Biochemist: The target is ferredoxin-NADP reductase from Oenococcus oeni: MDNEIFDIAIIGAGPAGLFAQFYAGLRELKTALIEATPRIGGQITALYPEKTILDVAGFLGISGRDLVNELKLQTDLVDSKTFLNSEVTNLKKIASHFEIEINHHASFLAKSVIIASGNGSFSPRKIDVPGSSEAEQSGMLTYLLPGLSEVADKDFAVVGGGNTAVDYAVELIDHDCHVSLIHRRDNFRAMESSVTKLKNSRRTNFLTPMKITGLSPKKEKLEIELQSVPDGAVKRVSVDRLIGGFGFTASSRTINQWEEFPEQFNQGFLTNEAQMTSIAGIFAIGDASIYPGKSDLIATAFGEAPTAINQAVNYFDPDRGGPQHSTSLNKKEVFKHDRIKSRYNS

The starting design is an 81-residue minibinder: SEKVTIRIEGDSPEALEKALYEIIERAMELGGEIYFEWEGNELTIEVEGLPKEALERIKELAEKIARETGVKVKIRIKEEK

How does it sit?

Structural biologist: It has no reliable placement on the target. All structures and binding changes here are computed predictions, not experimental observations.

Biochemist: The first trial changes the binder by p.Glu17Lys/p.Tyr21Asn/p.Glu37Asn/p.Trp38Met. What happens?

Structural biologist: Predicted affinity stays just as poor. These substitutions in helix 1 and strand 2 leave the placement uncertain, so the starting design remains the parent sequence, on which the next trial builds.

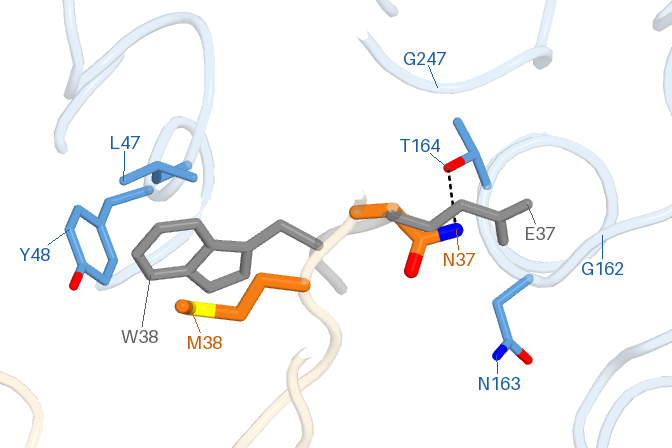
Binder p.Glu37Asn/p.Trp38Met, old side chains gray and new ones orange, with target Asn163, Thr164 and Gly247 in blue. Only one of the repeated predictions is pictured each time, with dashes for its possible hydrogen bonds; some don't hold up in repeat predictions, and the text doesn't count them.

Biochemist: And p.Ile24Leu/p.Met28Leu/p.Ile34Val/p.Phe36Ile/p.Trp38Tyr?

Structural biologist: Expected affinity is equally poor, although this becomes the parent sequence. The substitutions mostly reshape or shrink hydrophobic side chains, with no trustworthy contacts to interpret.

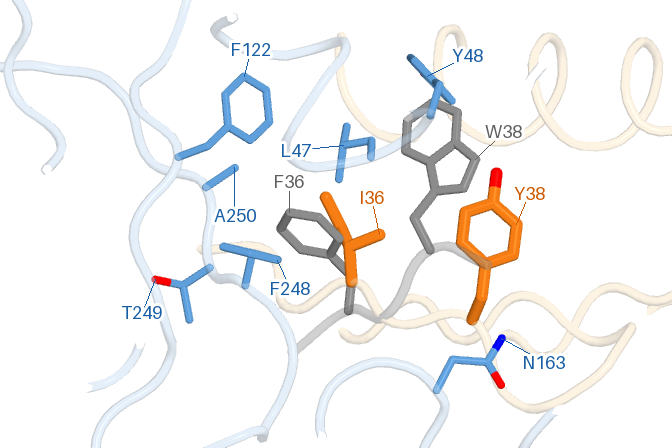
Binder p.Phe36Ile/p.Trp38Tyr with target Leu47, Phe122, Asn163 and Phe248.

Biochemist: What about p.Tyr38Trp/p.Thr44Trp?

Structural biologist: The complex is predicted to be no more stable. Large rings on strands 2 and 3 fail to settle the binder, and both are dropped.

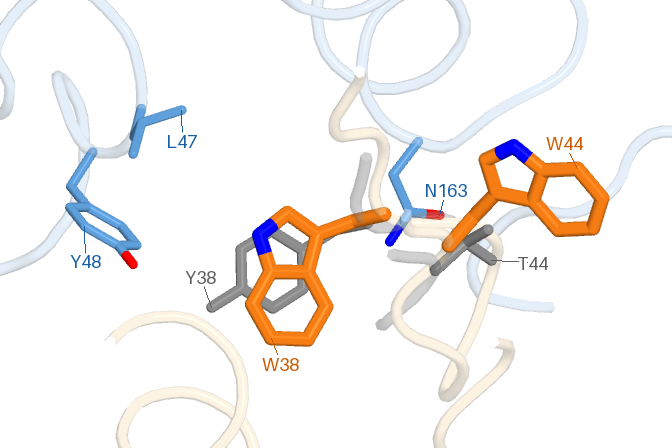
Binder p.Tyr38Trp/p.Thr44Trp with target Leu47, Tyr48 and Asn163.

Biochemist: And p.Leu28Trp/p.Tyr38Trp?

Structural biologist: This leaves expected affinity unchanged. With added bulk on both helix 1 and strand 2, the placement is still unresolved, and the parent sequence stays.

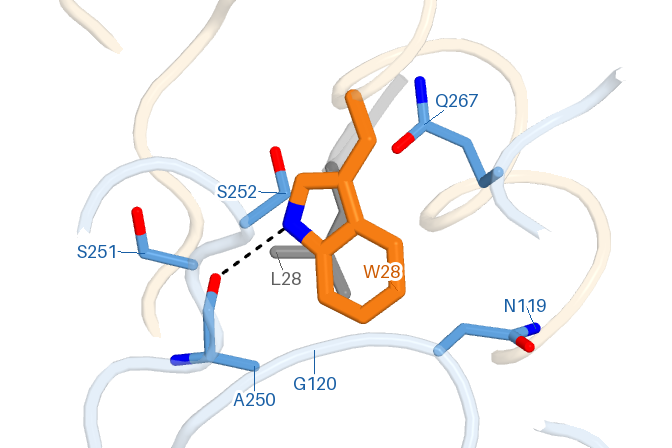
Binder p.Leu28Trp with target Asn119, Ala250 and Ser252.

Biochemist: How does p.Tyr21Leu/p.Tyr38Trp fare?

Structural biologist: Predicted binding remains as weak as before. Trading a helix ring for leucine alongside the tryptophan yields no dependable interface, so neither is kept.

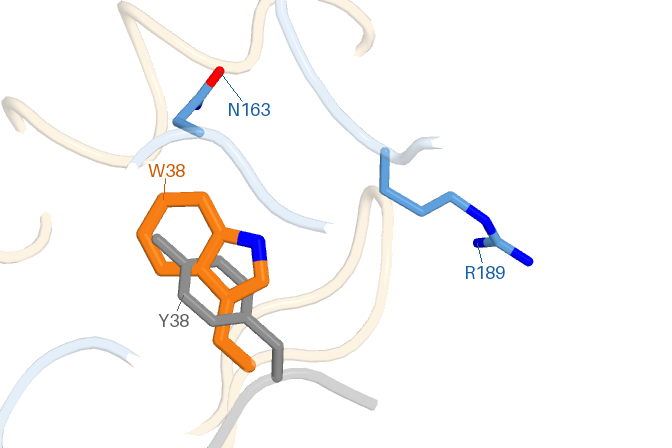
Binder p.Tyr38Trp with target Asn163 and Arg189, the old binder overlaid on the new pose.

Biochemist: And p.Leu24Tyr/p.Tyr38Trp?

Structural biologist: Again no change in affinity is expected, and the parent sequence stands. None of these pairings with a restored Trp38 gives the binder a definite position.

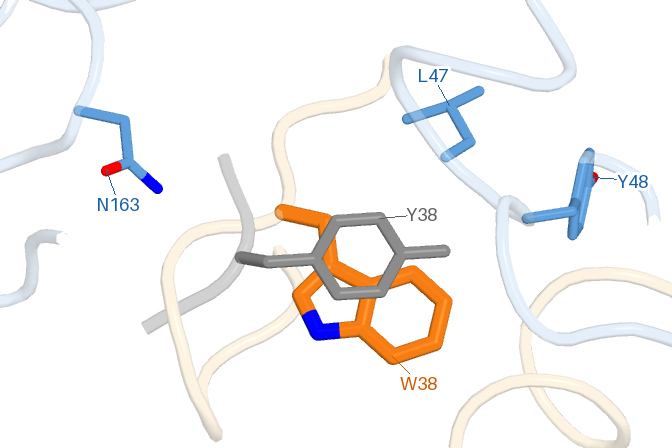
Binder p.Tyr38Trp with target Leu47, Tyr48 and Asn163.

Biochemist: What does p.Glu25Met do?

Structural biologist: It is expected to enhance affinity greatly, and is carried forward. The binder now has a defined pose, yet its Met25, on helix 1, only grazes target Tyr48. That contact hardly explains the gain. Removing glutamate's negative charge may matter more, since a carboxylate is costly to bury or to hold near other acidic groups.

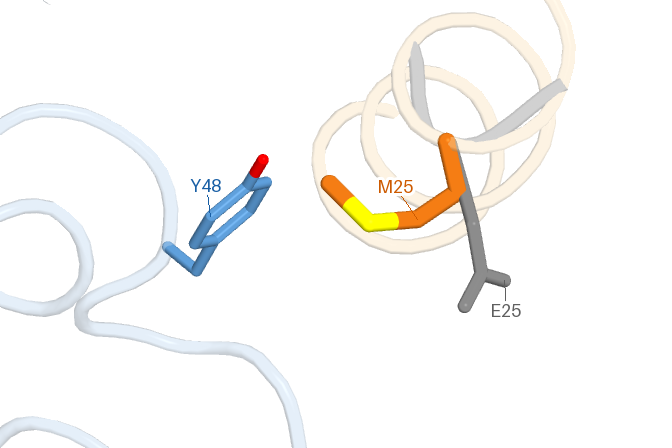
Binder p.Glu25Met with target Tyr48, the old binder overlaid on the new pose.

Biochemist: Next, p.Pro13Asn/p.Glu39Trp/p.Gly40Val?

Structural biologist: The set is predicted to destabilize the complex severely, and is discarded. In the parent sequence, Pro13 rests against target Glu50, Glu39 forms a salt bridge with target Arg189, and the backbone of loop residue Gly40 hydrogen-bonds to target Asn163 and Arg189. Afterwards the pose is uncertain again. Losing the charge pair or forcing a branched residue into a glycine loop could be responsible, but no substitution is isolated.

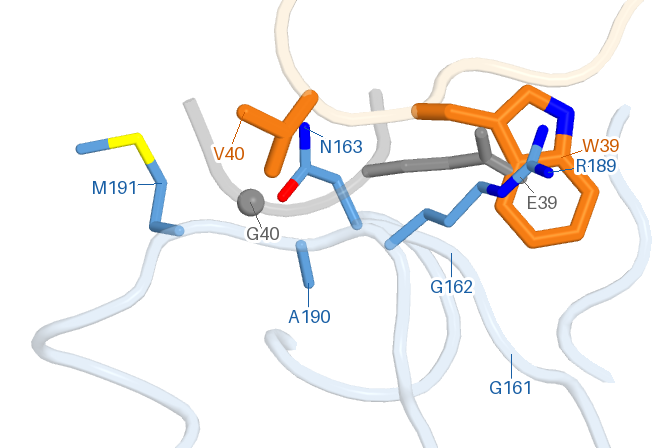
Binder p.Glu39Trp/p.Gly40Val with target Asn163, Arg189 and Met191.

Biochemist: What about p.Tyr21Arg/p.Thr44Tyr?

Structural biologist: Together they are predicted to stabilize the complex, giving a new parent sequence. Binder Tyr21 lies against target Tyr48 and Lys51, whereas Arg21 just brushes that tyrosine; binder position 44 has no lasting contact either way. Elsewhere, binder Glu17 moves from target Pro49 and Glu50 to Lys51, and binder Tyr35 gains packing and a hydrogen bond at the backbone of target Gly247. The benefit may come from this resettling.

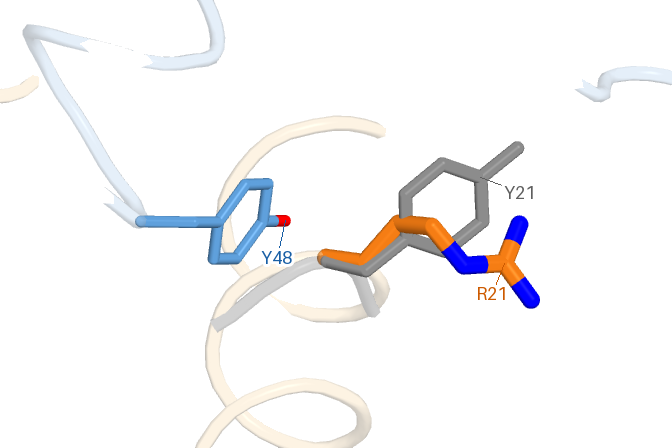
Binder p.Tyr21Arg with target Tyr48, the old binder overlaid on the new pose.

Biochemist: And p.Arg21Trp/p.Glu29Tyr?

Structural biologist: That pair is expected to reduce affinity, so it is dropped. Binder Trp21 gains packing against target Gln43 and Tyr48, but binder position 29 loses its faint contact with target Gln267, and binder Asn41 leaves target Met191. Those losses may outweigh the ring's packing, though neither substitution can be blamed alone.

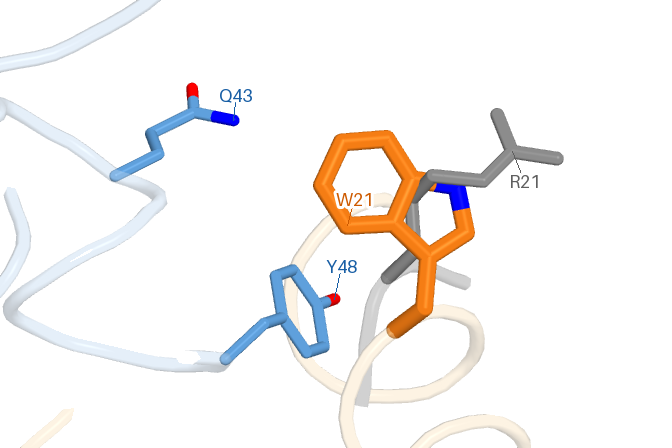
Binder p.Arg21Trp with target Gln43 and Tyr48.

Biochemist: How about p.Met25Arg/p.Glu29Tyr?

Structural biologist: Predicted stability is about the same, and the parent sequence stays. Binder Met25 now skims target Asn119, while Arg25 hydrogen-bonds to it and forms salt bridges with target Asp287 and Asp296. Binder Tyr29 lies against target Gln264 and Gln267. However, binder Glu17 and Leu20 lose packing around target Leu47, Tyr48 and Lys51, so gains at one end of the helix may cancel losses at the other.

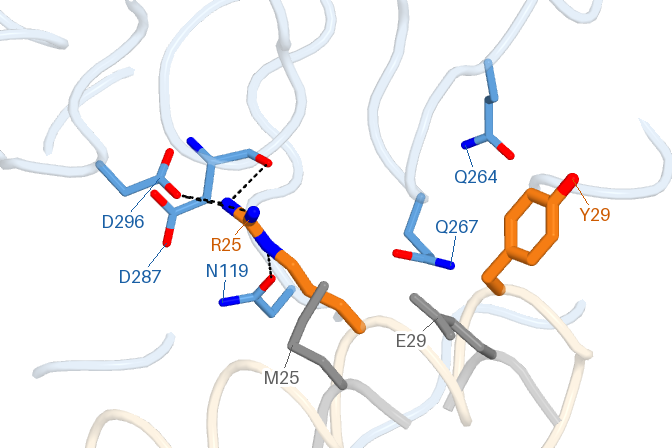
Binder p.Met25Arg/p.Glu29Tyr with target Asn119, Gln267, Asp287 and Asp296.

Biochemist: What does p.Leu24Tyr do alone?

Structural biologist: It is expected to reduce affinity sharply, and leucine stays. Binder Leu24 sits against target Phe122. Tyrosine keeps that contact, reaches target Ala250 and hydrogen-bonds to target Gln43, but binder Tyr35 loses its bond to target Gly247 and its packing against Phe248. The larger, more polar side chain plausibly disturbs how the neighbouring strand is seated.

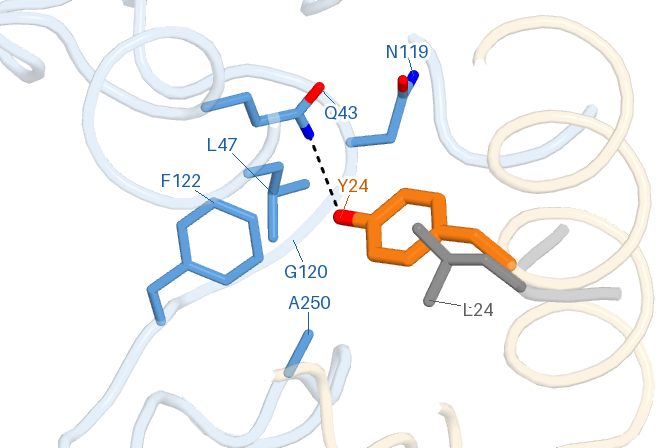
Binder p.Leu24Tyr with target Gln43, Phe122 and Ala250.

Biochemist: And p.Arg21Trp/p.Ile36Trp/p.Tyr38Phe?

Structural biologist: This trial is predicted to stabilize the complex slightly, and all three are kept. Binder Ile36 contacts target Leu47; Trp36 also spreads over target Phe122, Phe248, Thr249 and Ala250, preserving the backbone hydrogen bond with Phe248. Binder Phe38 gives up tyrosine's bond to the backbone of target Leu47 but still holds target Asn163, and binder Trp21 meets target Asn119. A broad ring suits that largely hydrophobic patch around position 36, though its own contribution is not isolated.

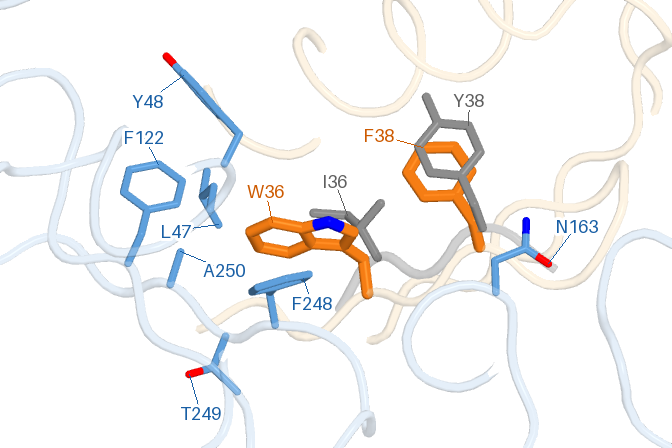
Binder p.Ile36Trp/p.Tyr38Phe with target Leu47, Phe122, Asn163 and Phe248.

Biochemist: What about p.Tyr35Trp?

Structural biologist: Expected affinity hardly moves, so tyrosine stays. Either ring lies against target Arg125 and Thr249 and hydrogen-bonds to the backbone of target Phe246. Tryptophan loses packing against target Phe246 and Gly247, while the binder's helix contacts shift toward target Leu47 and Tyr48, apparently an even exchange.

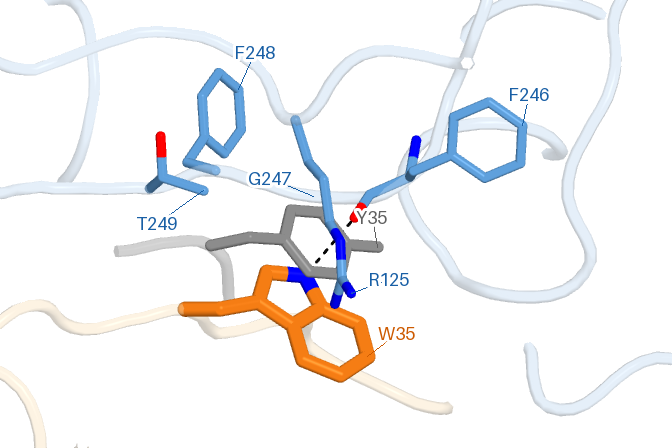
Binder p.Tyr35Trp with target Arg125, Phe246 and Thr249.

Biochemist: And p.Met25Arg by itself?

Structural biologist: It is predicted to be roughly neutral, and is not kept. Methionine's packing against target Asn119 and Gln267 gives way to a salt bridge with target Asp296, while binder Glu39 loses its bridge to target Arg189. The new charge pair may only replace what is lost.

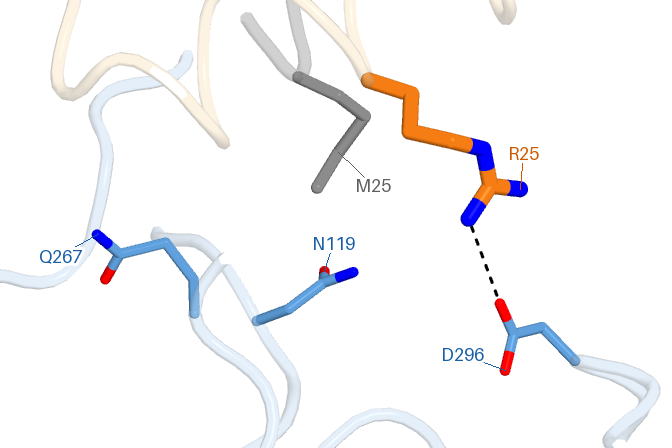
Binder p.Met25Arg with target Asn119, Gln267 and Asp296.

Biochemist: What of p.Met25Arg/p.Lys59Ala?

Structural biologist: No real change in stability is predicted, and the parent sequence stands. Here binder Arg25 has no persistent partner, and position 59, on helix 2, has none as lysine or alanine. Binder Trp21 gains packing against target Ile44 and Tyr48, perhaps offset by binder Glu29 approaching the similarly charged target Asp296.

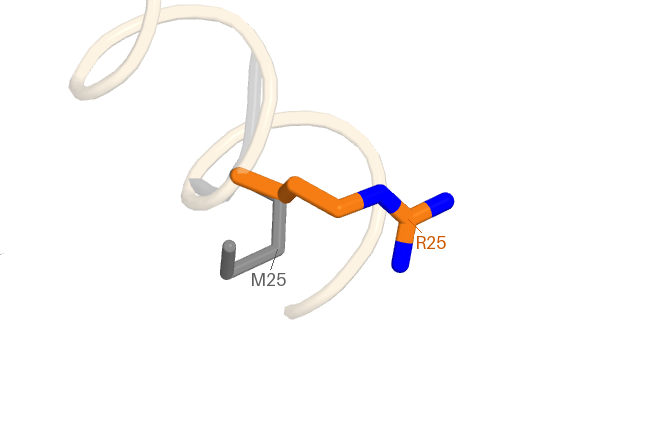
Binder p.Met25Arg, the old binder overlaid on the new pose, with no target residue near enough to draw.

Biochemist: And p.Met25Arg/p.Leu50Val/p.Lys59Ala?

Structural biologist: This combination is expected to enhance affinity slightly, and becomes the parent sequence. Binder Arg25 trades methionine's packing for a glancing contact with target Asp296, while binder positions 50 and 59 make no sustained contact before or after. The loop substitution to Val50 is the only difference from the previous trial, but the contacts do not explain the gain.

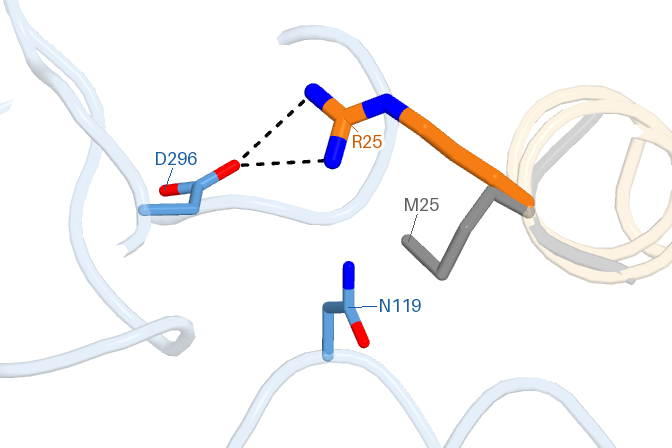
Binder p.Met25Arg with target Asn119 and Asp296, the old binder overlaid on the new pose.

Biochemist: How does p.Gly31Gln fare?

Structural biologist: Predicted affinity is essentially unchanged, and glycine stays. This binder loop position skims target Ser252, and glutamine adds only a light touch on target Gln267. New hydrogen bonds elsewhere may be balanced by lost packing against target Phe122 and Leu47.

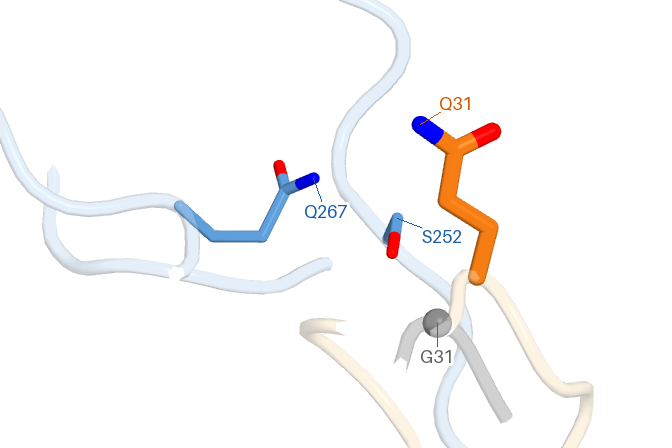
Binder p.Gly31Gln with target Ser252 and Gln267.

Biochemist: Which design is best overall?

Structural biologist: The parent sequence that took in p.Met25Arg/p.Leu50Val/p.Lys59Ala: SEKVTIRIEGDSPEALEKALWEILRRALELGGEVYWEFEGNELYIEVEGVPKEALERIAELAEKIARETGVKVKIRIKEEK

Its accumulated substitutions are expected to enhance affinity greatly over the start, with moderate confidence in the modelled interface.

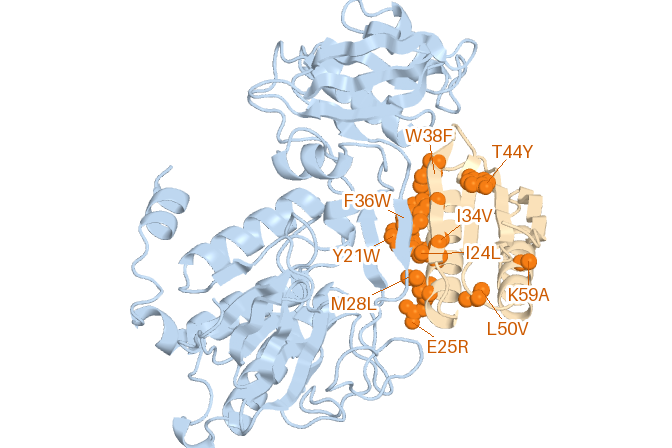
The whole complex, target pale blue and binder pale orange, with side chains that differ from the start as orange spheres.

Biochemist: So what does this target want from a binder?

Structural biologist: The predictions favor a strand held by backbone hydrogen bonds, from binder Val34, Trp36 and Phe38 to target Ala250, Phe248 and Asn163 respectively. Beside it, binder Trp21, Leu24, Leu28 and Trp36 gather hydrophobic surface around target Phe122, and binder position 35 accepts either hydrogen-bonding aromatic tried. Polar contacts flank this core: binder Glu17 pairs with target Lys51, Glu37 with target Thr164, and Glu39 with target Arg189, next to the binder's Gly40 loop.

At binder position 25, near the target's aspartates, the predictions favor methionine or arginine over glutamate. They disfavor tyrosine in place of the binder's compact Leu24, and replacing its Pro13, Glu39 and Gly40 together. Extra contacts appear to offer little when they unseat existing ones.